The target was an XRE family transcriptional regulator from Enterobacterales, or possibly one domain of it. Its site was mostly helical and mixed hydrophobic patches with many acidic side chains.

Target sequence: MKQQPRDLVQNITQPDDNLFSELGFSDGEAARLQAESDREIALLINMKKQMMTEIAQWMQAQAIRQVDAAAIMHISRPRVSDVVNLKTEKFTLDALIGMATSIGKKVHLVVE

Starting minibinder, 63 residues: SDAYTELVEFLKQNPLSSEQLEEVWEIYRGKMIEEGFSFYTIDRYEIPMKHLIRIVREKEEAQ

Predicted starting complex, target first:
Amino acid sequence: MKQQPRDLVQNITQPDDNLFSELGFSDGEAARLQAESDREIALLINMKKQMMTEIAQWMQAQAIRQVDAAAIMHISRPRVSDVVNLKTEKFTLDALIGMATSIGKKVHLVVE
Amino acid sequence: SDAYTELVEFLKQNPLSSEQLEEVWEIYRGKMIEEGFSFYTIDRYEIPMKHLIRIVREKEEAQ
Repeated sequence: MKQQPRDLVQNITQPDDNLFSELGFSDGEAARLQAESDREIALLINMKKQMMTEIAQWMQAQAIRQVDAAAIMHISRPRVSDVVNLKTEKFTLDALIGMATSIGKKVHLVVE
Repeated sequence: SDAYTELVEFLKQNPLSSEQLEEVWEIYRGKMIEEGFSFYTIDRYEIPMKHLIRIVREKEEAQ
């Protein structure tokens, strides 16, 4: 009988959820910095989803079984299942880049 | 309390250089992983932390 992971904390809206407020930044600056951070977090999650979708689509298009995909990407079969199910919380972007490269996808950074 | 709360309280009491912040963040990131934080939650903390590190570095370079 164990406690839930701390992910449930994200459902609490409190001033102390803002790092910059906690560290004494002005209310205006703390709000601005947190809003900027929130946009980047959403972008990161979307980039993870995009990469996971590309991997899953490659598996479908090439009829690659999960066990074979796991061998190609050098990860366990349960981790392949997590990719197919878009469990973004299970992966860093760095890990997904490595997986995508391992299956032959060309990954390019675009900064505009 | 959890590792992130401990980190925030530590930072409130101890001004750190940008380099020290990077080192401390990596230590506490590891602790959060061990305590069962998801990467979604860790990302939510890491991105503001990276901005803090940048702000501190900019102040260091303004001298």

The binder's third helix initially lay along the site, with Phe39 near target Phe91 at one end and Ile55 against target Phe25 and Leu33 at the other. Each mutant was made from the running best and compared with it. All structures and outcomes were predicted, and none rests on a binding measurement.

## Mutant 1: Tyr45→Asp

The binder mutation Tyr45→Asp was expected to reduce affinity greatly. Tyr45, in the third helix, had no stable contact with the target, yet the mutant could not be placed reliably on the site. Lost contacts therefore did not explain the result, although a new negative charge near an acidic surface may have contributed. The starting design was kept.

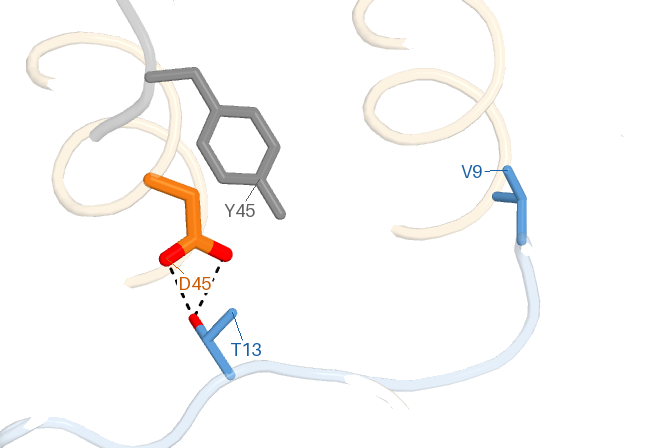
Binder Tyr45→Asp with target Val9 and Thr13, showing the old side chain in gray, the new one in orange and target residues in blue. These views use one predicted model apiece and draw its polar contacts as dashes; the text follows the consensus of the predictions, so the two can differ.

## Mutant 2: Asp2→Ser, Glu35→Arg, Tyr40→Ser

Together, Asp2→Ser, Glu35→Arg and Tyr40→Ser were expected to reduce affinity sharply, and were discarded. No dependable binding arrangement emerged. Of the original residues, only Tyr40 had engaged the target, resting against its Ile45 and Glu89. Serine is too small to cover the same surface, which suggested a cause, but the three effects were not separated.

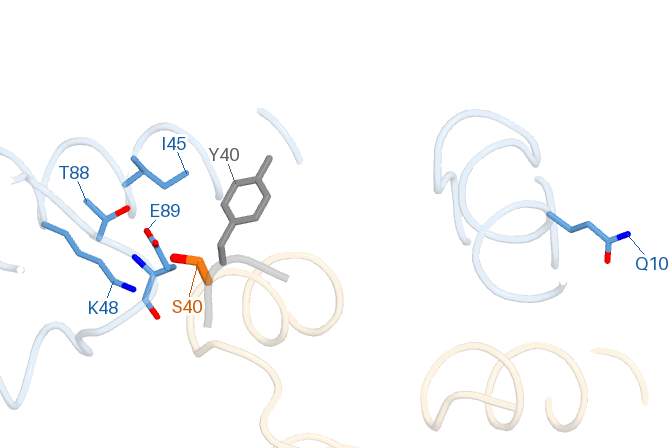
Binder Tyr40→Ser with target Ile45, Lys48 and Glu89.

## Mutant 3: Gln13→Glu, Ile47→Leu, Pro48→Asp

The combination of Gln13→Glu, Ile47→Leu and Pro48→Asp was expected to enhance affinity, and it became the running best. In the third helix, Asp48 kept the proline's contacts with target Leu19 and Phe20 and formed a hydrogen bond to target Ser37. Leu47 stayed against target Glu40 and Ile41 but left Ser37, while position 13 remained outside the interface.

The binder also shifted, bringing its Tyr4, Leu11 and Tyr40 against target Asp17, Leu23 and Ile41, respectively. Binder Lys12 lost its salt bridge to target Glu22, and Arg44 left target Ile41. Replacing a mid-helix proline with a hydrogen-bonding residue plausibly helped, though no mutation could be credited alone.

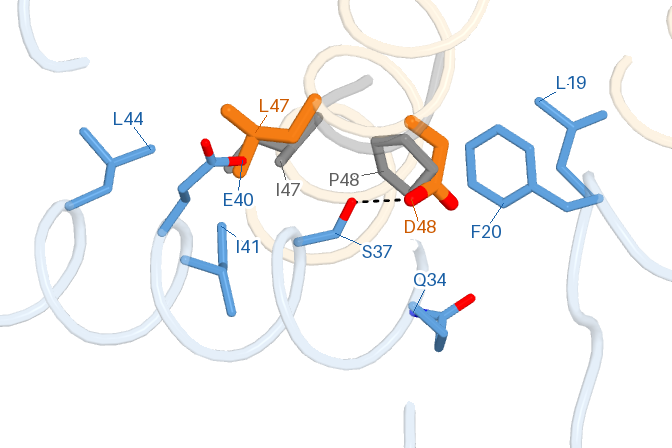
Binder Pro48→Asp and Ile47→Leu with target Leu19, Phe20, Ser37, Glu40 and Ile41.

## Mutant 4: Val8→Arg, Tyr45→Asp

Pairing Val8→Arg with Tyr45→Asp was expected to reduce affinity substantially, so neither was retained. In the running best, Val8 in the first helix touched target Glu22, and Tyr45 now lay against target Asp17 and hydrogen-bonded to it. The mutant had no reliable placement. Repulsion between Asp45 and target Asp17 was a possible cause, consistent with mutant 1.

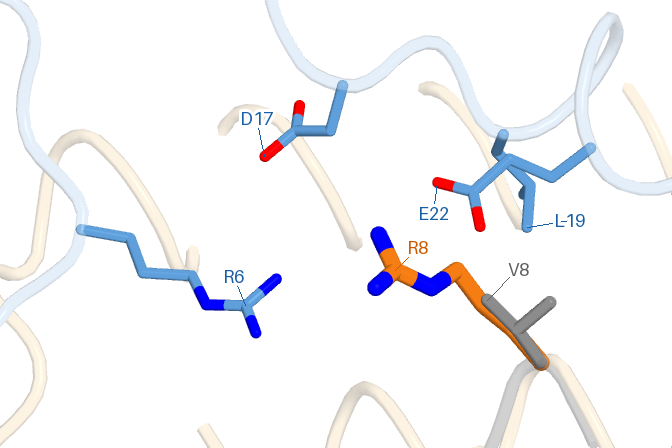
Binder Val8→Arg, overlaid on the earlier design's pose, with target Arg6, Asp17, Leu19 and Glu22.

## Mutant 5: His51→Tyr

On its own, His51→Tyr was expected to reduce affinity. Both third-helix side chains contacted target Phe20 and Glu36 and hydrogen-bonded to target Glu40. Tyrosine exchanged a contact with target Leu33 for one with Ser37, and binder Ser38 reached target Glu89. These modest differences gave no clear explanation, though the larger ring may have fitted less well. Histidine stayed.

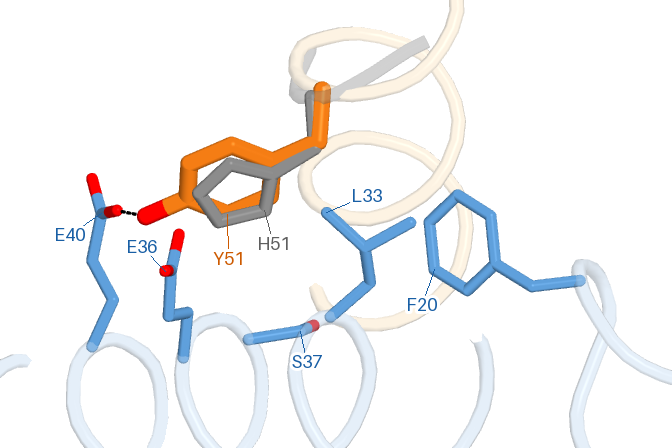
Binder His51→Tyr with target Phe20, Leu33, Glu36, Ser37 and Glu40.

## Mutant 6: Phe39→Pro, Tyr45→Trp

Introducing Phe39→Pro and Tyr45→Trp was expected to enhance affinity, and both were carried forward. Pro39 still covered target Glu89, Lys90, Phe91 and Thr92. Proline has no backbone NH, and the backbone hydrogen bond with target Glu89 passed to binder Tyr40. Trp45 gave up target Asp17 for the hydrophobic Leu19.

Elsewhere, binder Lys50 gained a salt bridge to target Glu40, Lys12 reached target Leu23, and Tyr4 left target Asp17. Proline often suits the start of a helix and tryptophan offers a broad nonpolar face, so either could have contributed.

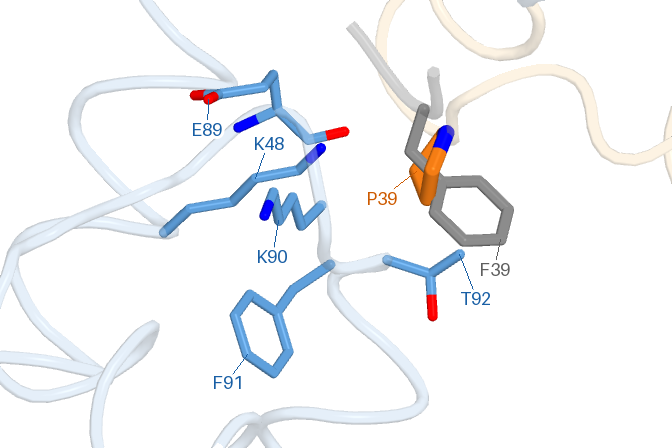
Binder Phe39→Pro with target Glu89, Lys90, Phe91 and Thr92.

## Mutant 7: Lys12→Ile, Glu35→Gln, Asp48→Asn

With Lys12→Ile, Glu35→Gln and Asp48→Asn, affinity was expected to stay about the same, and the running best stood. Ile12 kept target Glu22 but lost Leu23, and Gln35 only grazed target Pro5. Asn48 left target Leu19 while hydrogen-bonding to Gln34 as well as Ser37. Binder Tyr4 and Arg44 gained hydrogen bonds to target Asp17, whereas His51 lost one to target Glu36. Gains and losses may have cancelled.

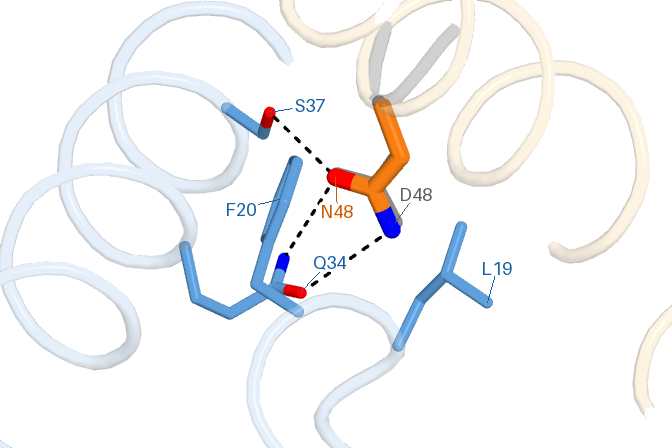
Binder Asp48→Asn with target Leu19, Phe20, Gln34 and Ser37.

## Mutant 8: Tyr40→Glu, Asp43→Gly

Tyr40→Glu combined with Asp43→Gly was expected to reduce affinity markedly. The binder shifted, and its new glutamate lacked the tyrosine's contact with target Ile41 and backbone hydrogen bond with target Glu89, while sitting close to the latter's negative charge. Gly43 lost both the contact with target Leu44 and the salt bridge to target Lys48. Repulsion, lost pairing and glycine's weak helix preference could all have mattered. The pair was dropped.

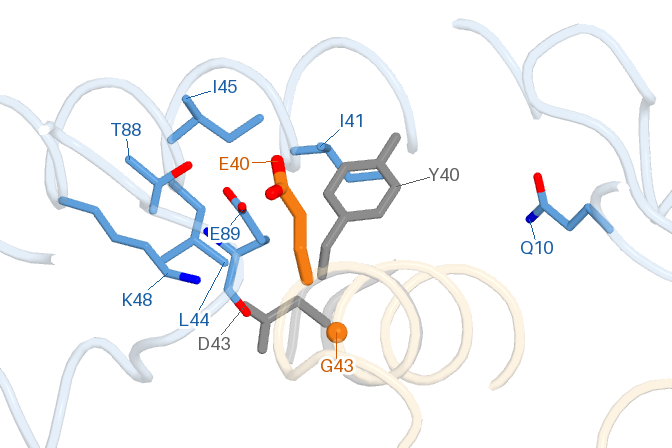
Binder Tyr40→Glu and Asp43→Gly with target Ile41, Leu44, Ile45, Lys48 and Glu89.

## Mutant 9: Asp2→Leu, His51→Arg

For Asp2→Leu with His51→Arg, a large reduction in affinity was expected, and neither was adopted. Position 2 remained free of stable contacts. Arg51 formed salt bridges with target Glu36 and Glu40 and a hydrogen bond to Ser37, which looked favorable. However, binder Tyr4, Lys12 and Pro39 lost contacts with target Arg6, Leu23 and Glu89, respectively. Accommodating the longer side chain may have disturbed the wider fit.

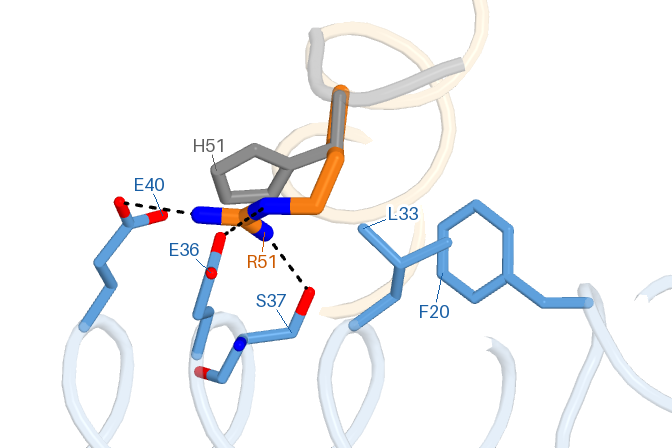
Binder His51→Arg with target Phe20, Leu33, Glu36, Ser37 and Glu40.

## Mutant 10: His51→Tyr

Applied to the newer running best, His51→Tyr was expected to reduce affinity greatly. Histidine had hydrogen-bonded to both target Glu36 and Glu40, whereas tyrosine bonded only to Glu40. Binder Arg54 also lost its salt bridge to target Glu36 and Ile55 left target Phe25, although Arg44 gained contacts. Histidine was retained; with mutants 5 and 9, the result suggested that larger residues fitted poorly here.

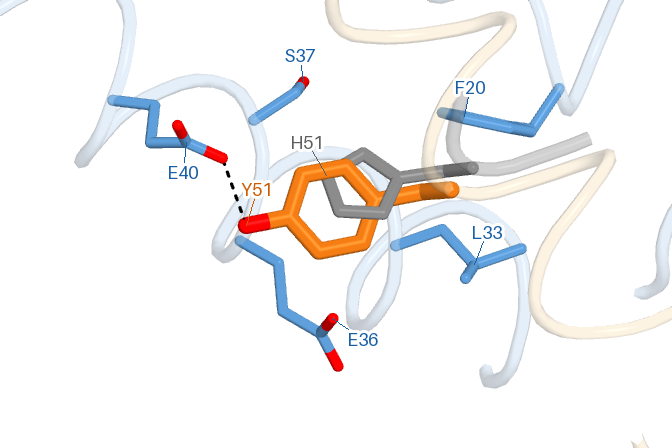
Binder His51→Tyr among target Phe20, Glu36, Ser37 and Glu40.

## Mutant 11: Leu47→Met

Leu47→Met was expected to leave affinity essentially unchanged. Methionine kept the contacts with target Glu40 and Ile41 and added Ser37. Binder Arg44 reached target Ile41, while Val8 and Lys12 lost contacts with target Glu22 and Leu23, respectively. Position 47 appeared to tolerate another hydrophobic side chain of similar size, and leucine remained.

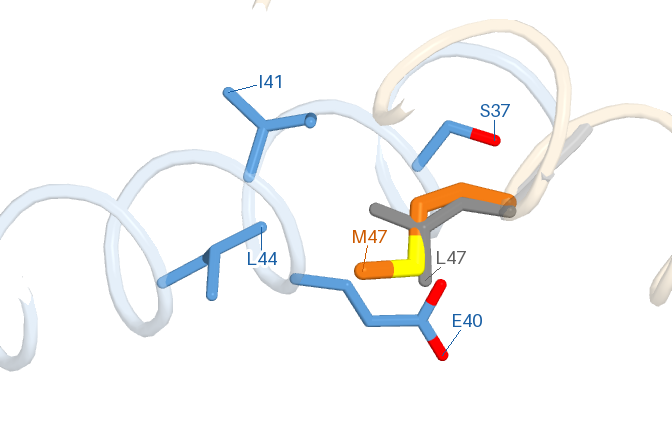
Binder Leu47→Met with target Ser37, Glu40, Ile41 and Leu44.

## Mutant 12: Glu35→Leu, Tyr40→Thr

The pair Glu35→Leu and Tyr40→Thr was expected to reduce affinity severely and was set aside. The complex could not be modelled with confidence. Glu35, in the second helix, had no lasting target contact, whereas Tyr40 had rested on target Ile41, Ile45 and Glu89. As with serine in mutant 2, a short polar side chain probably could not replace the ring, though a role for Leu35 was not excluded.

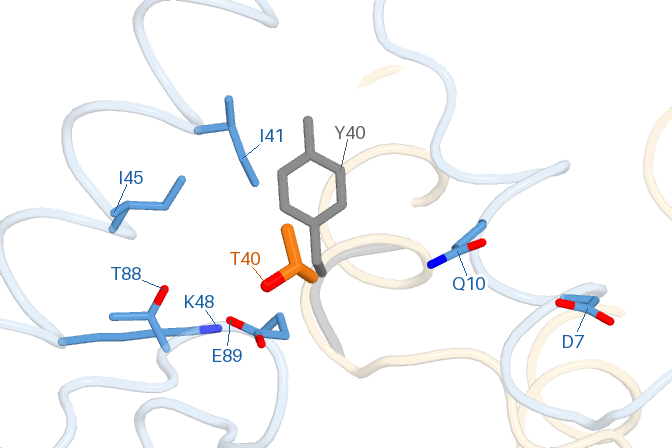
Binder Tyr40→Thr with target Ile41, Ile45 and Glu89.

## Mutant 13: Leu11→Trp, Lys12→Gln, Ile55→Phe

Leu11→Trp, Lys12→Gln and Ile55→Phe were jointly expected to reduce affinity by a wide margin. Leu11 had only brushed target Leu23, Lys12 had touched target Glu22 and Leu23, and Ile55 had sat against target Phe25 and Leu33. Two bulky aromatic residues may have crowded this end of the interface, but the mutant gave no trustworthy complex in which to check. None was kept.

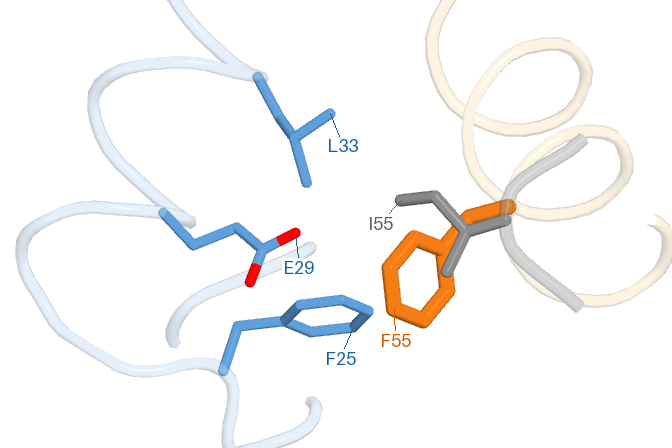
Binder Ile55→Phe, overlaid on the earlier design's pose, with target Phe25, Glu29 and Leu33.

## Mutant 14: Lys12→Phe, Glu35→Lys, Phe37→Tyr

Combining Lys12→Phe, Glu35→Lys and Phe37→Tyr was expected to reduce affinity steeply. The binder moved, and Phe12 met target Pro5 instead of Glu22 and Leu23. Lys35 made no stable contact, and the loop residue Tyr37 lost the phenylalanine's faint touch on target Gln4. Because Ile12 had been tolerated in mutant 7, losing the lysine's charge seemed an insufficient explanation. The running best was unchanged.

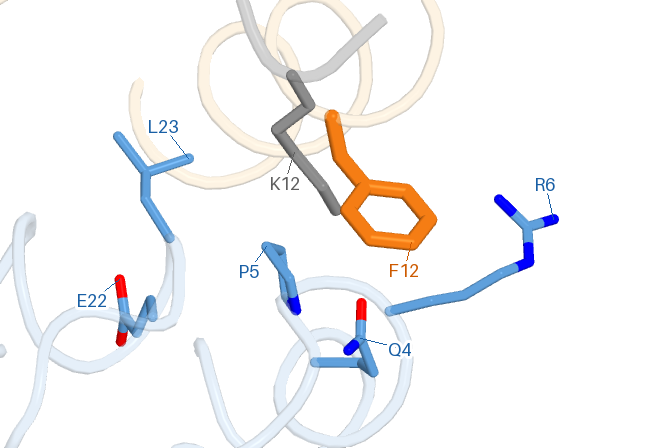
Binder Lys12→Phe with target Pro5, Glu22 and Leu23.

## Mutant 15: Arg44→Tyr

The single mutation Arg44→Tyr was expected to enhance affinity, and it entered the running best. Arginine had formed a salt bridge from the third helix to target Asp38. Tyrosine replaced this with a hydrogen bond and lay against target Arg6, Ser37, Asp38 and Ile41. Binder Lys12 also regained its salt bridge to target Glu22 while leaving Leu23. A ring that filled this space and kept a polar link was apparently worth more than the charge pair.

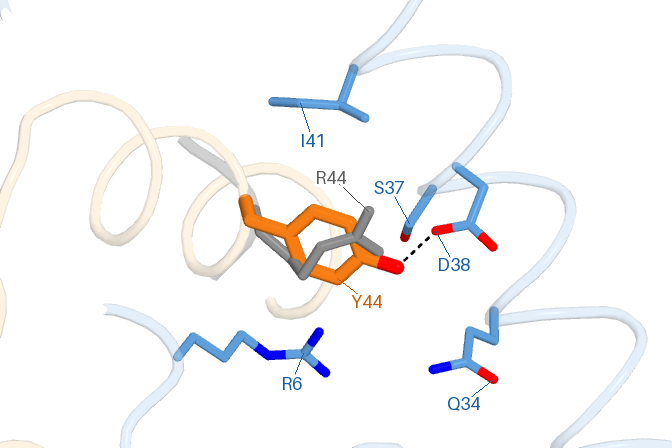
Binder Arg44→Tyr with target Arg6, Ser37, Asp38 and Ile41.

## Mutant 16: Ser38→Gly, Pro39→Ala, Arg54→Gly

The set Ser38→Gly, Pro39→Ala and Arg54→Gly was expected to reduce affinity and was not carried forward. Gly38 preserved a hydrogen bond to target Asp7 through its backbone. Ala39 made a backbone hydrogen bond with target Glu89, but its packing narrowed to Phe91 and Thr92. Gly54 lost the salt bridge to target Glu36. Those losses, or the flexibility of two glycines, could have been responsible.

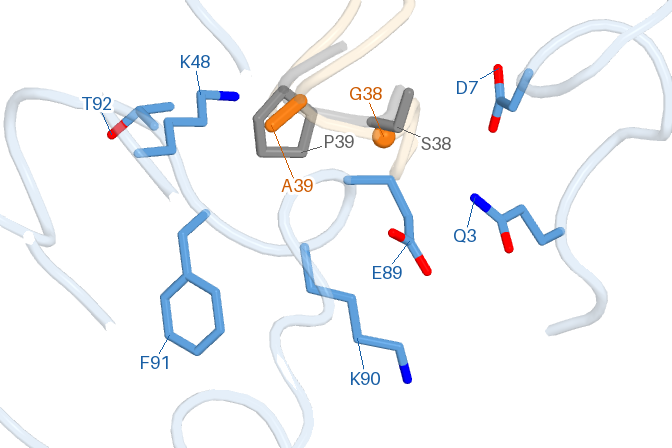
Binder Pro39→Ala and Ser38→Gly with target Asp7, Glu89, Phe91 and Thr92.

## Mutant 17: Tyr40→Trp, Asp43→Trp, Lys50→Tyr

For Tyr40→Trp, Asp43→Trp and Lys50→Tyr, the expected result was greatly reduced affinity, and the mutant was rejected. Its position on the target was uncertain. Asp43 and Lys50 had formed salt bridges with target Lys48 and Glu40, respectively, which neutral rings cannot reproduce. Tryptophan may also have been too large for the space that Tyr40 occupied beside target Ile41 and Ile45.

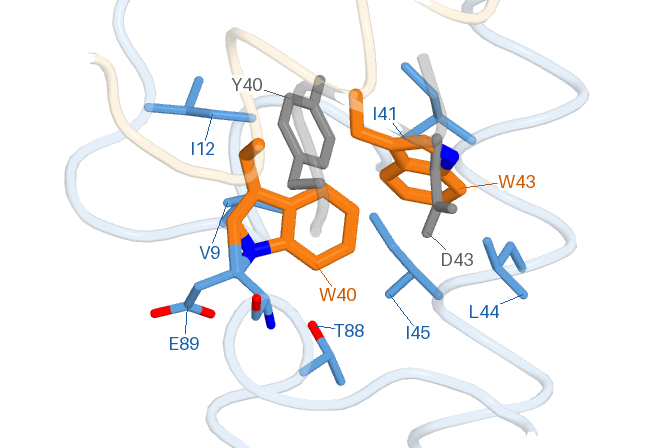
Binder Tyr40→Trp and Asp43→Trp with target Ile41, Leu44, Ile45 and Glu89.

## Mutant 18: Leu11→Met, Asp48→Glu

Leu11→Met with Asp48→Glu was expected to reduce affinity sharply. Met11 settled against target Leu23. Glu48 kept target Phe20 and the hydrogen bond to Ser37, but lost Leu19 and the salt bridge that Asp48 by now made with target Arg6. Binder Tyr44 also lost its packing against target Asp38. Since the similarly sized asparagine had been tolerated in place of aspartate, albeit in an earlier design, glutamate's extra length was a plausible cause. Neither mutation was kept.

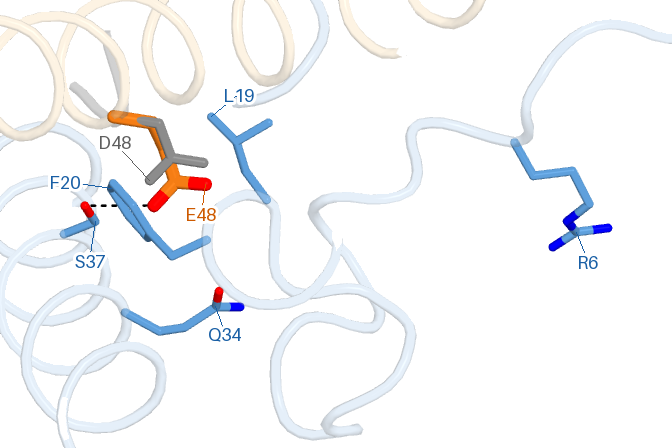
Binder Asp48→Glu with target Arg6, Leu19, Phe20 and Ser37.

## Mutant 19: Tyr44→Phe, Leu52→Met

Together, Tyr44→Phe and Leu52→Met were expected to reduce affinity greatly, and were discarded. No reliable complex was obtained. Phenylalanine lacks the hydroxyl available to Tyr44 for its hydrogen bond to target Asp38, and methionine may have fitted less snugly than Leu52 against target Leu23 and Phe25. Either change could have accounted for the loss.

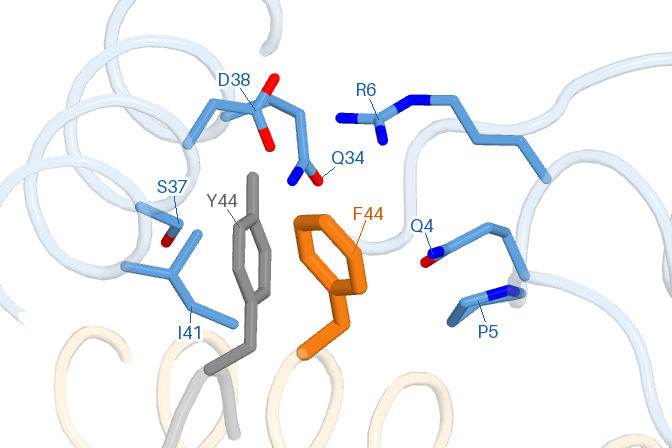
Binder Tyr44→Phe with target Arg6, Ser37, Asp38 and Ile41.

## The resulting design

Mutant 15 was the overall best, with far higher expected affinity than the starting design. It carried Gln13→Glu, Phe39→Pro, Arg44→Tyr, Tyr45→Trp, Ile47→Leu and Pro48→Asp.

Final sequence: SDAYTELVEFLKENPLSSEQLEEVWEIYRGKMIEEGFSPYTIDYWELDMKHLIRIVREKEEAQ

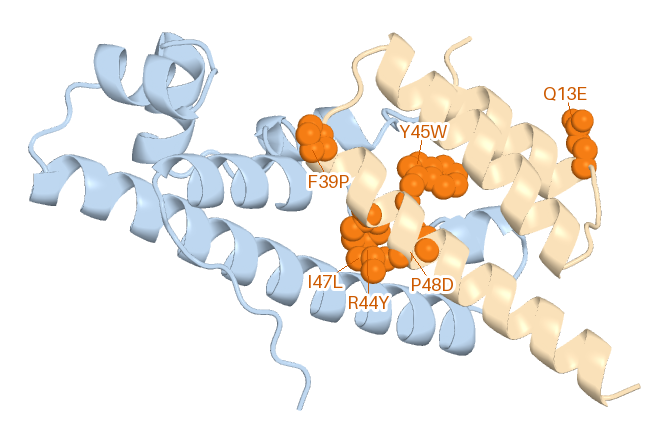
The whole final complex, with the target in pale blue, the binder in pale orange and side chains that differ from the start as orange spheres.

The predictions favored an interface carried by the binder's third helix. It began with Pro39 against target residues 89–92 and Tyr40 across target Ile41 and Ile45. Tyr44, the only gain traced to a single mutation, supplied both a ring and a hydrogen bond to target Asp38. Hydrophobic side chains continued the surface: Trp45 on target Leu19, leucine or methionine at position 47 on target Ile41, and Leu52 and Ile55 around target Phe25.

The favored polar residues matched the target in size as well as charge. They included a short side chain at position 48 near target Arg6 and Ser37, and histidine at position 51 between target Glu36 and Glu40. Binder Asp43, Lys50 and Arg54 paired with target Lys48, Glu40 and Glu36, respectively.

Single mutations argued against aspartate at binder position 45 and tyrosine at 51. Less directly, the predictions for combined mutations disfavored replacing Tyr40 or Asp43, lengthening Asp48 or His51, removing the Tyr44 hydroxyl, placing glycine in the third helix, and adding aromatic bulk at binder positions 11, 12 or 55.